A binder for this site on a Rieske domain-containing protein from Sphingobacteriaceae has to cover a chemically mixed surface. Aromatic and aliphatic side chains lie among charged groups and polar loops, so it must bury the greasy parts without stranding groups that need a hydrogen-bond partner. The binder here is a nanobody (VHH) of 116 residues. All structures and outcomes come from computational prediction and assessment of the interface, not from measurement.

Target sequence: MKKTAVLAIGIFLLVSCAKEDSGVPDVYVNYRFLDVEYESKRDENGLFMVSGQGVAGLMIYRISSGNYVAFDRCSTVNPGQKCAVKAEEGSAFTVIDPCSGAKFSVIDGAPAKAPAKKALKKYNVSPAVGGGYTVIN

Starting nanobody: QVQLQESGGGLVQAGGSLRLSCVASGRTDEDARQVWFRQAPGKERKFVAAIDGTNEIFAESVKGRFTISRDNAKNTVHLQMNSLKPEDTAVYYCHSFNIYVYKDYWGKGTQVTVSS

Modelled complex:
Amino acid sequence: MKKTAVLAIGIFLLVSCAKEDSGVPDVYVNYRFLDVEYESKRDENGLFMVSGQGVAGLMIYRISSGNYVAFDRCSTVNPGQKCAVKAEEGSAFTVIDPCSGAKFSVIDGAPAKAPAKKALKKYNVSPAVGGGYTVIN
Amino acid sequence: QVQLQESGGGLVQAGGSLRLSCVASGRTDEDARQVWFRQAPGKERKFVAAIDGTNEIFAESVKGRFTISRDNAKNTVHLQMNSLKPEDTAVYYCHSFNIYVYKDYWGKGTQVTVSS
Repeated sequence: MKKTAVLAIGIFLLVSCAKEDSGVPDVYVNYRFLDVEYESKRDENGLFMVSGQGVAGLMIYRISSGNYVAFDRCSTVNPGQKCAVKAEEGSAFTVIDPCSGAKFSVIDGAPAKAPAKKALKKYNVSPAVGGGYTVIN
Repeated sequence: QVQLQESGGGLVQAGGSLRLSCVASGRTDEDARQVWFRQAPGKERKFVAAIDGTNEIFAESVKGRFTISRDNAKNTVHLQMNSLKPEDTAVYYCHSFNIYVYKDYWGKGTQVTVSS
């Protein structure tokens, strides 16, 4: 009769493969914002920088109406240094790690200039119950 | 009202090239961000390339193979796709966003199919 245990074990081994490892530690993130807060605080290039969240702060960027992406600002060149990427004057699509000169895309976090090799750590952004959006790890 | 129309999609063998065009009709927004996205069957829509003035950026998966250009006189953005791979098979969408108006526009998409 006892045949029920066979099924549960096999599933857990297939959960996650081929995931990028930014080297940025996992920390608790549960940050809520509204469209109007984004509009009032974003810079001229659409970057909304949040301090005090994640490892080195958050970078929030609106891809399209109702669709945001969020990344940890911690540069992946030397994550232990926790150097926060900053908006780059004259560039609509990149942020710069001031410690190394590395650059990353604001759209998908991908390396844009050496010595960057790994993408920025991405957080999930989803609509919040009661309005707005939640950035979560 | 802005309307976007993609063209240039089709069937091509791996290693081949295609050139996509996105023509905007209506008002011209010289400061608007112009973006290409793609969506494979059953997948979420993904960023491919973007241009804003002279600034351009590419998804890691297409760097070195794709280029993007804008002809403001013709309100047209081009995506030149070289060294195509089967994984590039998707519907490609042109997207325009005016940050000042909080209004975005999408084309209807053009199919790109890369056979092995």

Residues are numbered sequentially along each chain, not by an antibody scheme. At the start, the binder's R33 in CDR1 and A50, D52 and I57 in CDR2 gather around the target's F93. Framework residues F37, F47 and K63 meet the target's I63, I107/D108 and P111 respectively, while CDR3 lies along its R42, R62, S64 and S65. Each design is compared with the template, meaning the best design so far, which is initially the starting nanobody.

The first design combines N55→Y and I57→L in CDR2, and is a much poorer predicted binder. In the template, N55 grazes the target's G90–F93 loop, and I57 rests against its F93 and S105. The variant cannot be placed reliably on the target, so there are no new contacts to read. A tyrosine ring may be too bulky beside the loop, but the two substitutions cannot be separated here. Neither is kept.

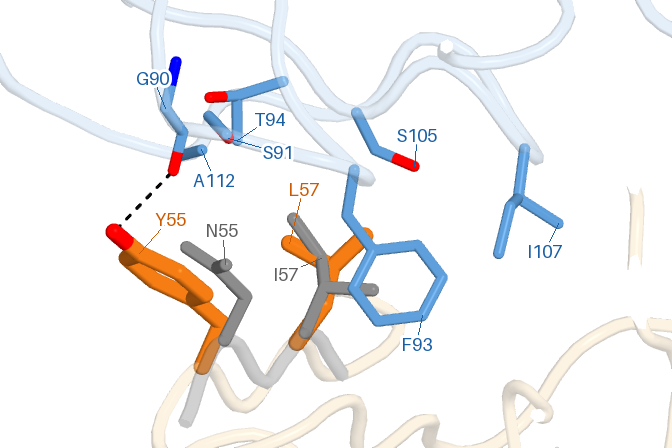
N55→Y and I57→L near the target's G90, S91, F93 and S105, with old side chains in gray, new ones in orange and target residues in blue. Throughout, dashed lines are the polar contacts of just the one model drawn; the text follows the consensus of the predictions, so the two can differ.

D52→K, also in CDR2, is predicted to boost binding greatly. Lysine lies against the target's A92 and F93, as aspartate did. Elsewhere, the binder's N55 gains a hydrogen bond to the backbone of A92, and its D104 settles against the target's S65. Lysine's methylene chain plausibly suits an alanine and an aromatic ring better than a short carboxylate, which is costly to remove from water, and its charged tip can reach further out. This design becomes the template.

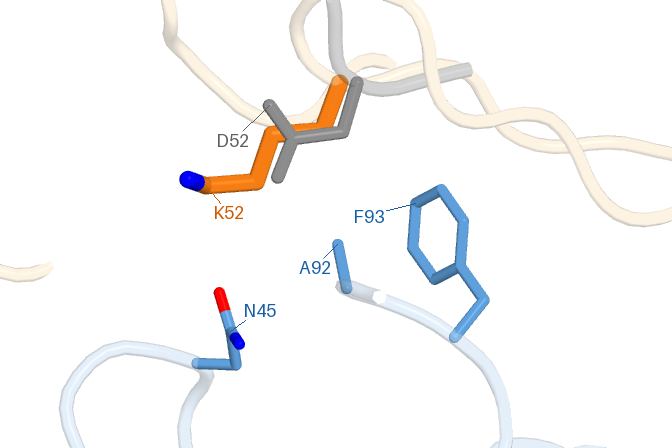
D52→K beside the target's N45, A92 and F93.

Pairing A50→V with N55→M gives a far poorer predicted binder. V50 still touches the target's F93, and M55 still covers S91, A92 and F93. However, methionine cannot replace the amide's hydrogen bond to the A92 backbone, and the binder's K52 loses its contact with A92. The missing bond may be responsible, or branched valine may crowd F93. The template keeps A50 and N55.

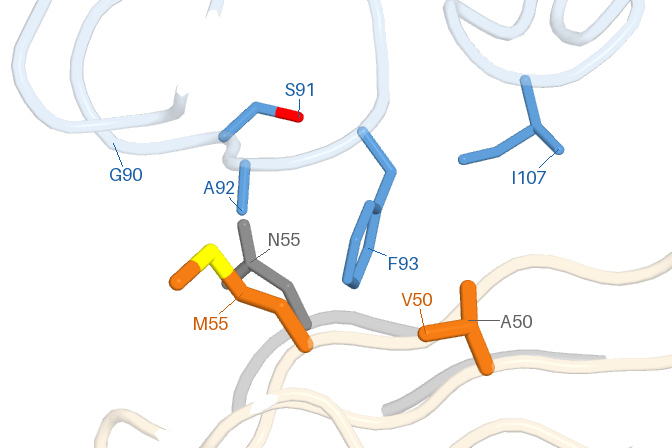
A50→V and N55→M at the target's G90–F93 loop and I107.

Predicted binding diminishes sharply with I51→P, and the substitution is dropped. The binder's I51 only brushes the target's F93, yet the proline variant has no dependable docked position. Proline removes a backbone NH and restricts the chain, so it probably distorts the stretch of CDR2 that presents A50 and K52. A residue can matter to an interface while hardly touching the target.

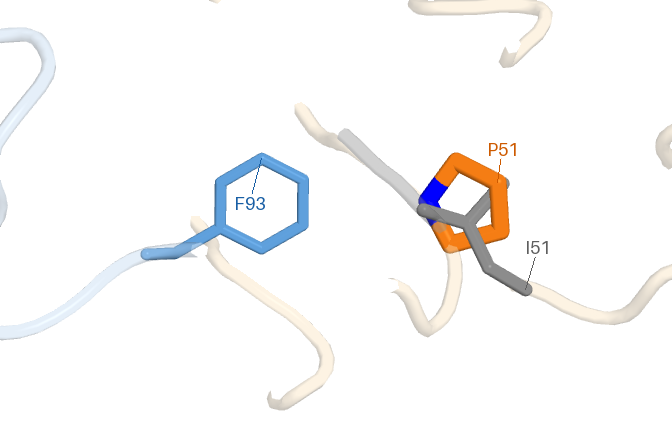
I51→P near the target's F93, with the variant laid onto the template's pose.

N55→D together with I57→A is predicted to diminish binding. Aspartate preserves asparagine's contacts with the target's S91, A92 and F93, including the backbone hydrogen bond. Alanine still reaches F93 but falls short of S105, and in CDR3 the binder's I99 loses the target's R42. Thinner hydrophobic cover at 57 is a reasonable explanation, although the new negative charge at 55 could also cost something. The template stands.

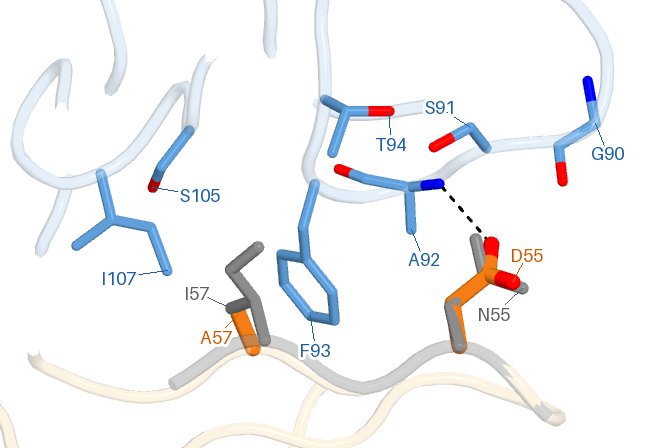
N55→D and I57→A beside the target's G90–F93 loop and S105.

With I57→F in CDR2 and D104→S in CDR3, the nanobody is a much poorer predicted binder. The template's D104 hydrogen-bonds to both the side chain and the backbone of the target's S65, while I57 fits against F93 and S105. No trustworthy arrangement emerges for the variant. Serine is shorter and uncharged, and phenylalanine needs more room than isoleucine, so either end of the interface may have suffered. Both are discarded.

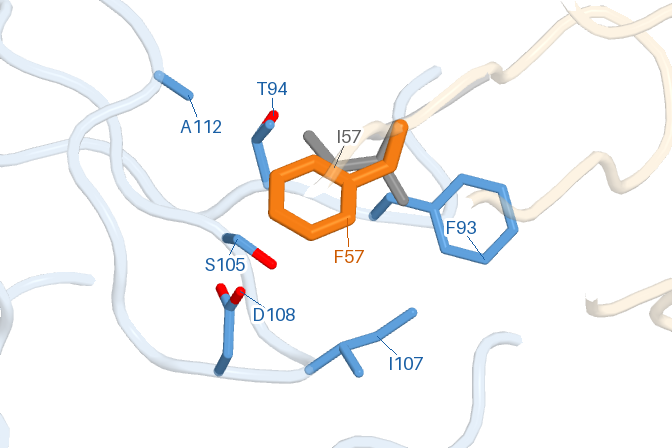
I57→F near the target's F93, S105 and I107, with the variant laid onto the template's pose.

The next design places aromatic rings side by side in CDR2, I51→W and K52→F, and these are predicted to diminish binding severely. K52's contact with the target's A92 and F93 might seem to invite a ring, but the variant's position on the target is left uncertain. Tryptophan could disrupt the binder's own packing, and phenylalanine lacks lysine's flexibility and charge. Neither is carried forward.

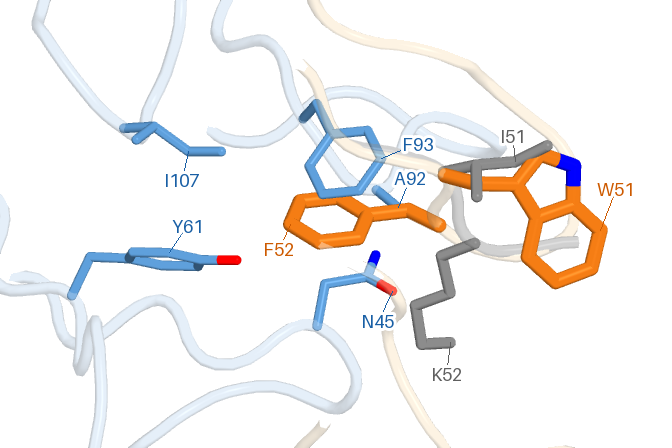
I51→W and K52→F near the target's N45, A92 and F93, superposed on the template's pose.

A far poorer predicted binder results from R33→M in CDR1 with A50→S in CDR2. The template's R33 hydrogen-bonds to the target's Y61 and to the backbone of R62 and I63, while also leaning on F93. Methionine offers length but no hydrogen-bond donors, and serine brings a hydroxyl to where A50 meets the F93 ring. Either could explain why the variant finds no convincing placement. The template is unchanged.

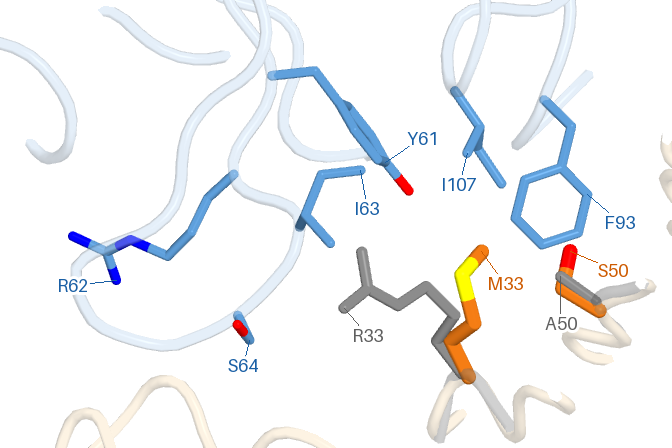
R33→M and A50→S near the target's Y61, R62, I63 and F93, overlaid on the template's pose.

R33→F combined with F97→Y in CDR3 is predicted to diminish binding greatly. F33 touches the target's N45 and Y61, but arginine's hydrogen bonds and its contact with F93 are gone. Y97 only skims the target's R62, which F97 lay against. The binder's K52 gains a hydrogen bond to N45, evidently too little to compensate. The lost arginine network is the likelier cause, and the pair is not kept.

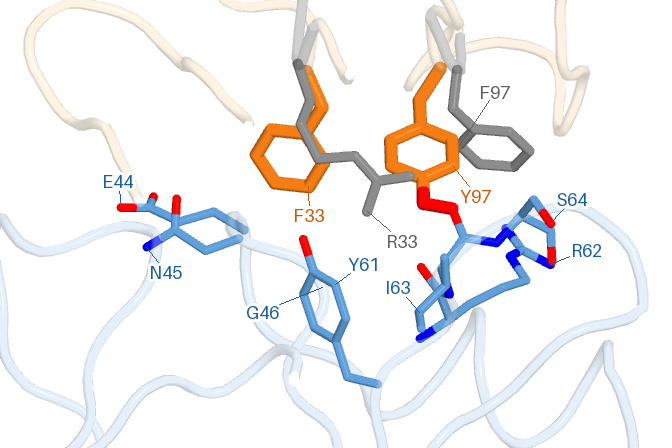
R33→F and F97→Y among the target's N45, Y61, R62 and I63.

Two CDR3 substitutions, I99→L and V101→E, make a better predicted binder. I99 sat against the target's R42, whereas L99 only lightly touches R42 and E39. Position 101 has no persistent target contact as either valine or glutamate. The contacts therefore do not explain the gain, which might reflect loop shape or overall charge. Both substitutions enter the template.

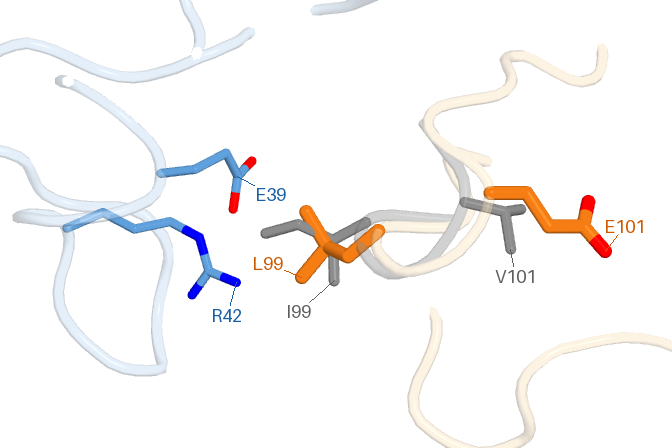
I99→L and V101→E, shown with the target's E39 and R42.

Valine at two positions, R33→V and I57→V, yields a much poorer predicted binder. V33 retains contact with the target's F93 but cannot bond to Y61 or the R62–I63 backbone. V57 also keeps F93, while trading S105 for I107. The binder's K52 again picks up a hydrogen bond to the target's N45. The result suggests that hydrophobic contact at 33 is no substitute for arginine's polar anchoring, though V57 may share the blame. The template stays.

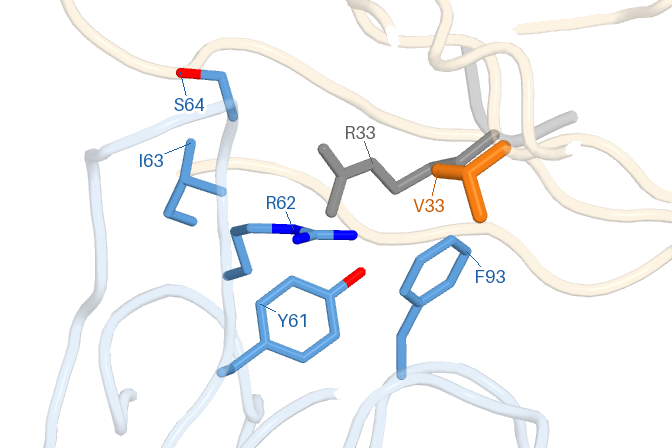
R33→V beside the target's Y61, R62, I63 and F93.

I57→L with F97→G is predicted to diminish binding. L57 keeps the target's F93 and S105 and adds I107, while G97 loses touch with R62. Elsewhere, the binder's L99 gains a backbone hydrogen bond to the target's R42, and its Y102 meets D35. Glycine may leave a gap or loosen CDR3, making it the more plausible culprit. Leucine's intact contacts also cast suspicion on Y55 in the first design. Neither substitution is retained.

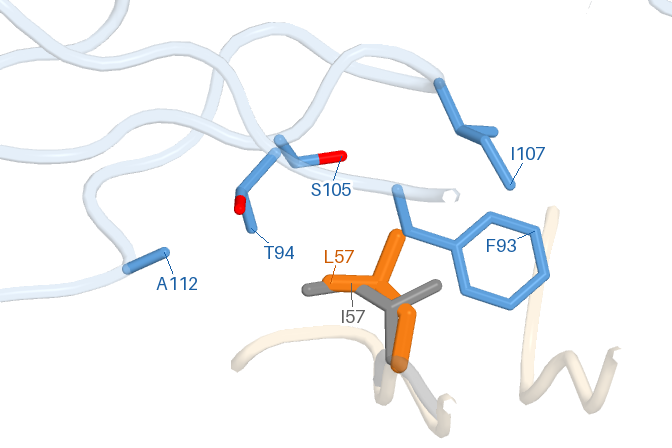
I57→L beside the target's F93, S105 and I107.

F97→Y on its own leaves predicted binding essentially unchanged. Tyrosine forms a hydrogen bond to the target's R62 in place of phenylalanine's nonpolar contact. Such a bond competes with water and may bring little net benefit. Although the template has changed in between, this supports R33→F as the cause of the earlier pair's loss. The template keeps F97.

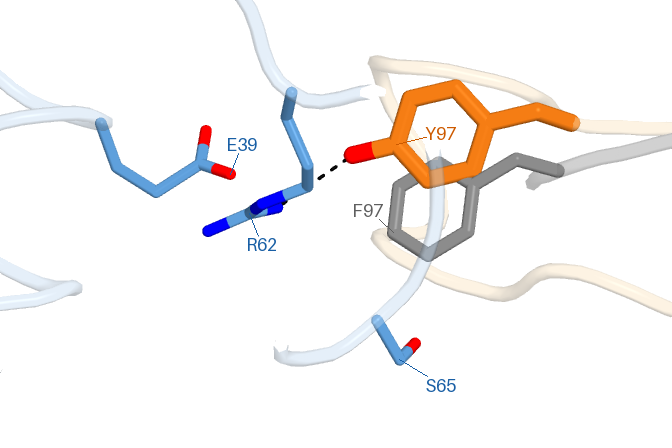
F97→Y near the target's E39, R62 and S65.

Replacing two CDR3 rings, F97→L and Y102→S, is predicted to boost binding. L97 makes only slight contact with the target's R62, so close packing there appears dispensable. Y102, which in this template lies against the target's E39, gives way to a serine that hydrogen-bonds to it. The binder also gains R33 packing against Y61, a K52 hydrogen bond to N45 and an L99 backbone bond to R42. Smaller side chains may let CDR3 sit closer, though neither substitution can be credited alone. This design becomes the template.

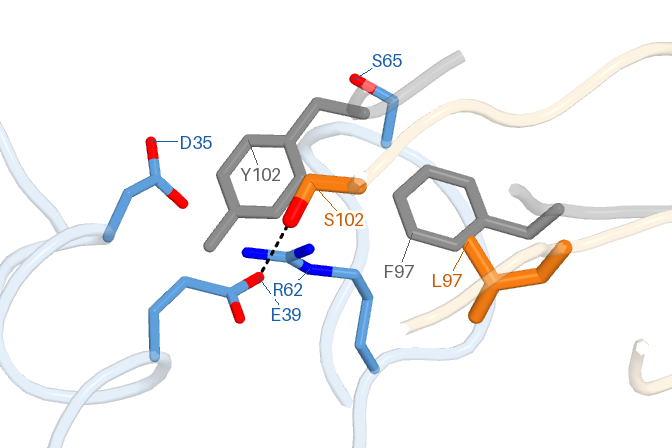
F97→L and Y102→S with the target's D35, E39, R62 and S65.

R33→Y alone gives a far poorer predicted binder. In the template, arginine contacts the target's Y61 and F93 and hydrogen-bonds to Y61 and the R62–I63 backbone, whereas the tyrosine variant has no reliable bound position. A rigid ring with a hydroxyl presumably cannot match the reach and multiple donors of a guanidinium. This design isolates position 33 and agrees with the losses seen in designs carrying methionine, phenylalanine or valine there. R33 stays.

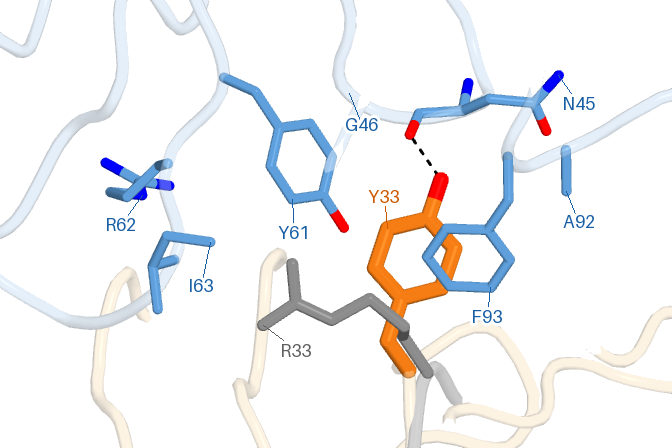
R33→Y near the target's Y61, R62, I63 and F93, with the variant laid onto the template's pose.

The best design overall carries D52→K, F97→L, I99→L, V101→E and Y102→S. It is a far better predicted binder than the starting nanobody, and its interface is modelled with confidence.

Final nanobody: QVQLQESGGGLVQAGGSLRLSCVASGRTDEDARQVWFRQAPGKERKFVAAIKGTNEIFAESVKGRFTISRDNAKNTVHLQMNSLKPEDTAVYYCHSLNLYESKDYWGKGTQVTVSS

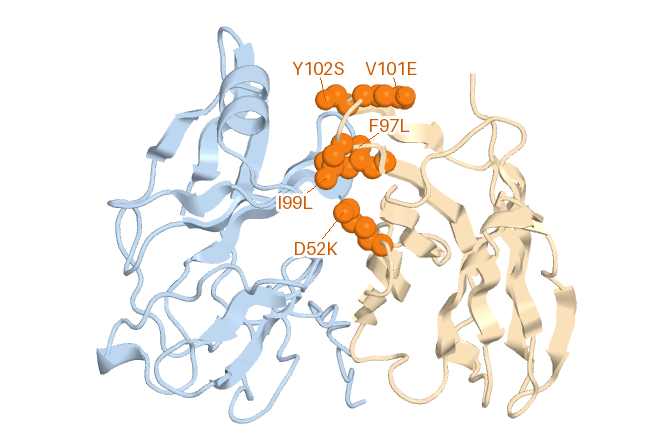
The final complex, with the target in pale blue, the binder in pale orange and the side chains that differ from the start as orange spheres.

For this target, the predictions favor a binder that surrounds F93 and hydrogen-bonds to the backbone nearby. The clearest preferences are arginine at binder position 33, bridging the target's Y61, R62–I63 backbone and F93, and lysine rather than aspartate at 52, lying along A92 and F93 and reaching N45. With support only from paired substitutions, they favor a small A50, a hydrogen-bonding N55 at the G90–A92 loop, an aliphatic I57 over F93 and S105, and D104 at the target's S65. In CDR3 they favor L97 together with S102, whose hydroxyl meets the target's E39, and L99 at R42 together with E101. The binder's F37, F47, K63, H95 and W106 complete the interface but are untested. The predictions argue against replacing R33 and against proline at 51, and more tentatively against aromatic bulk in CDR2 and glycine at 97.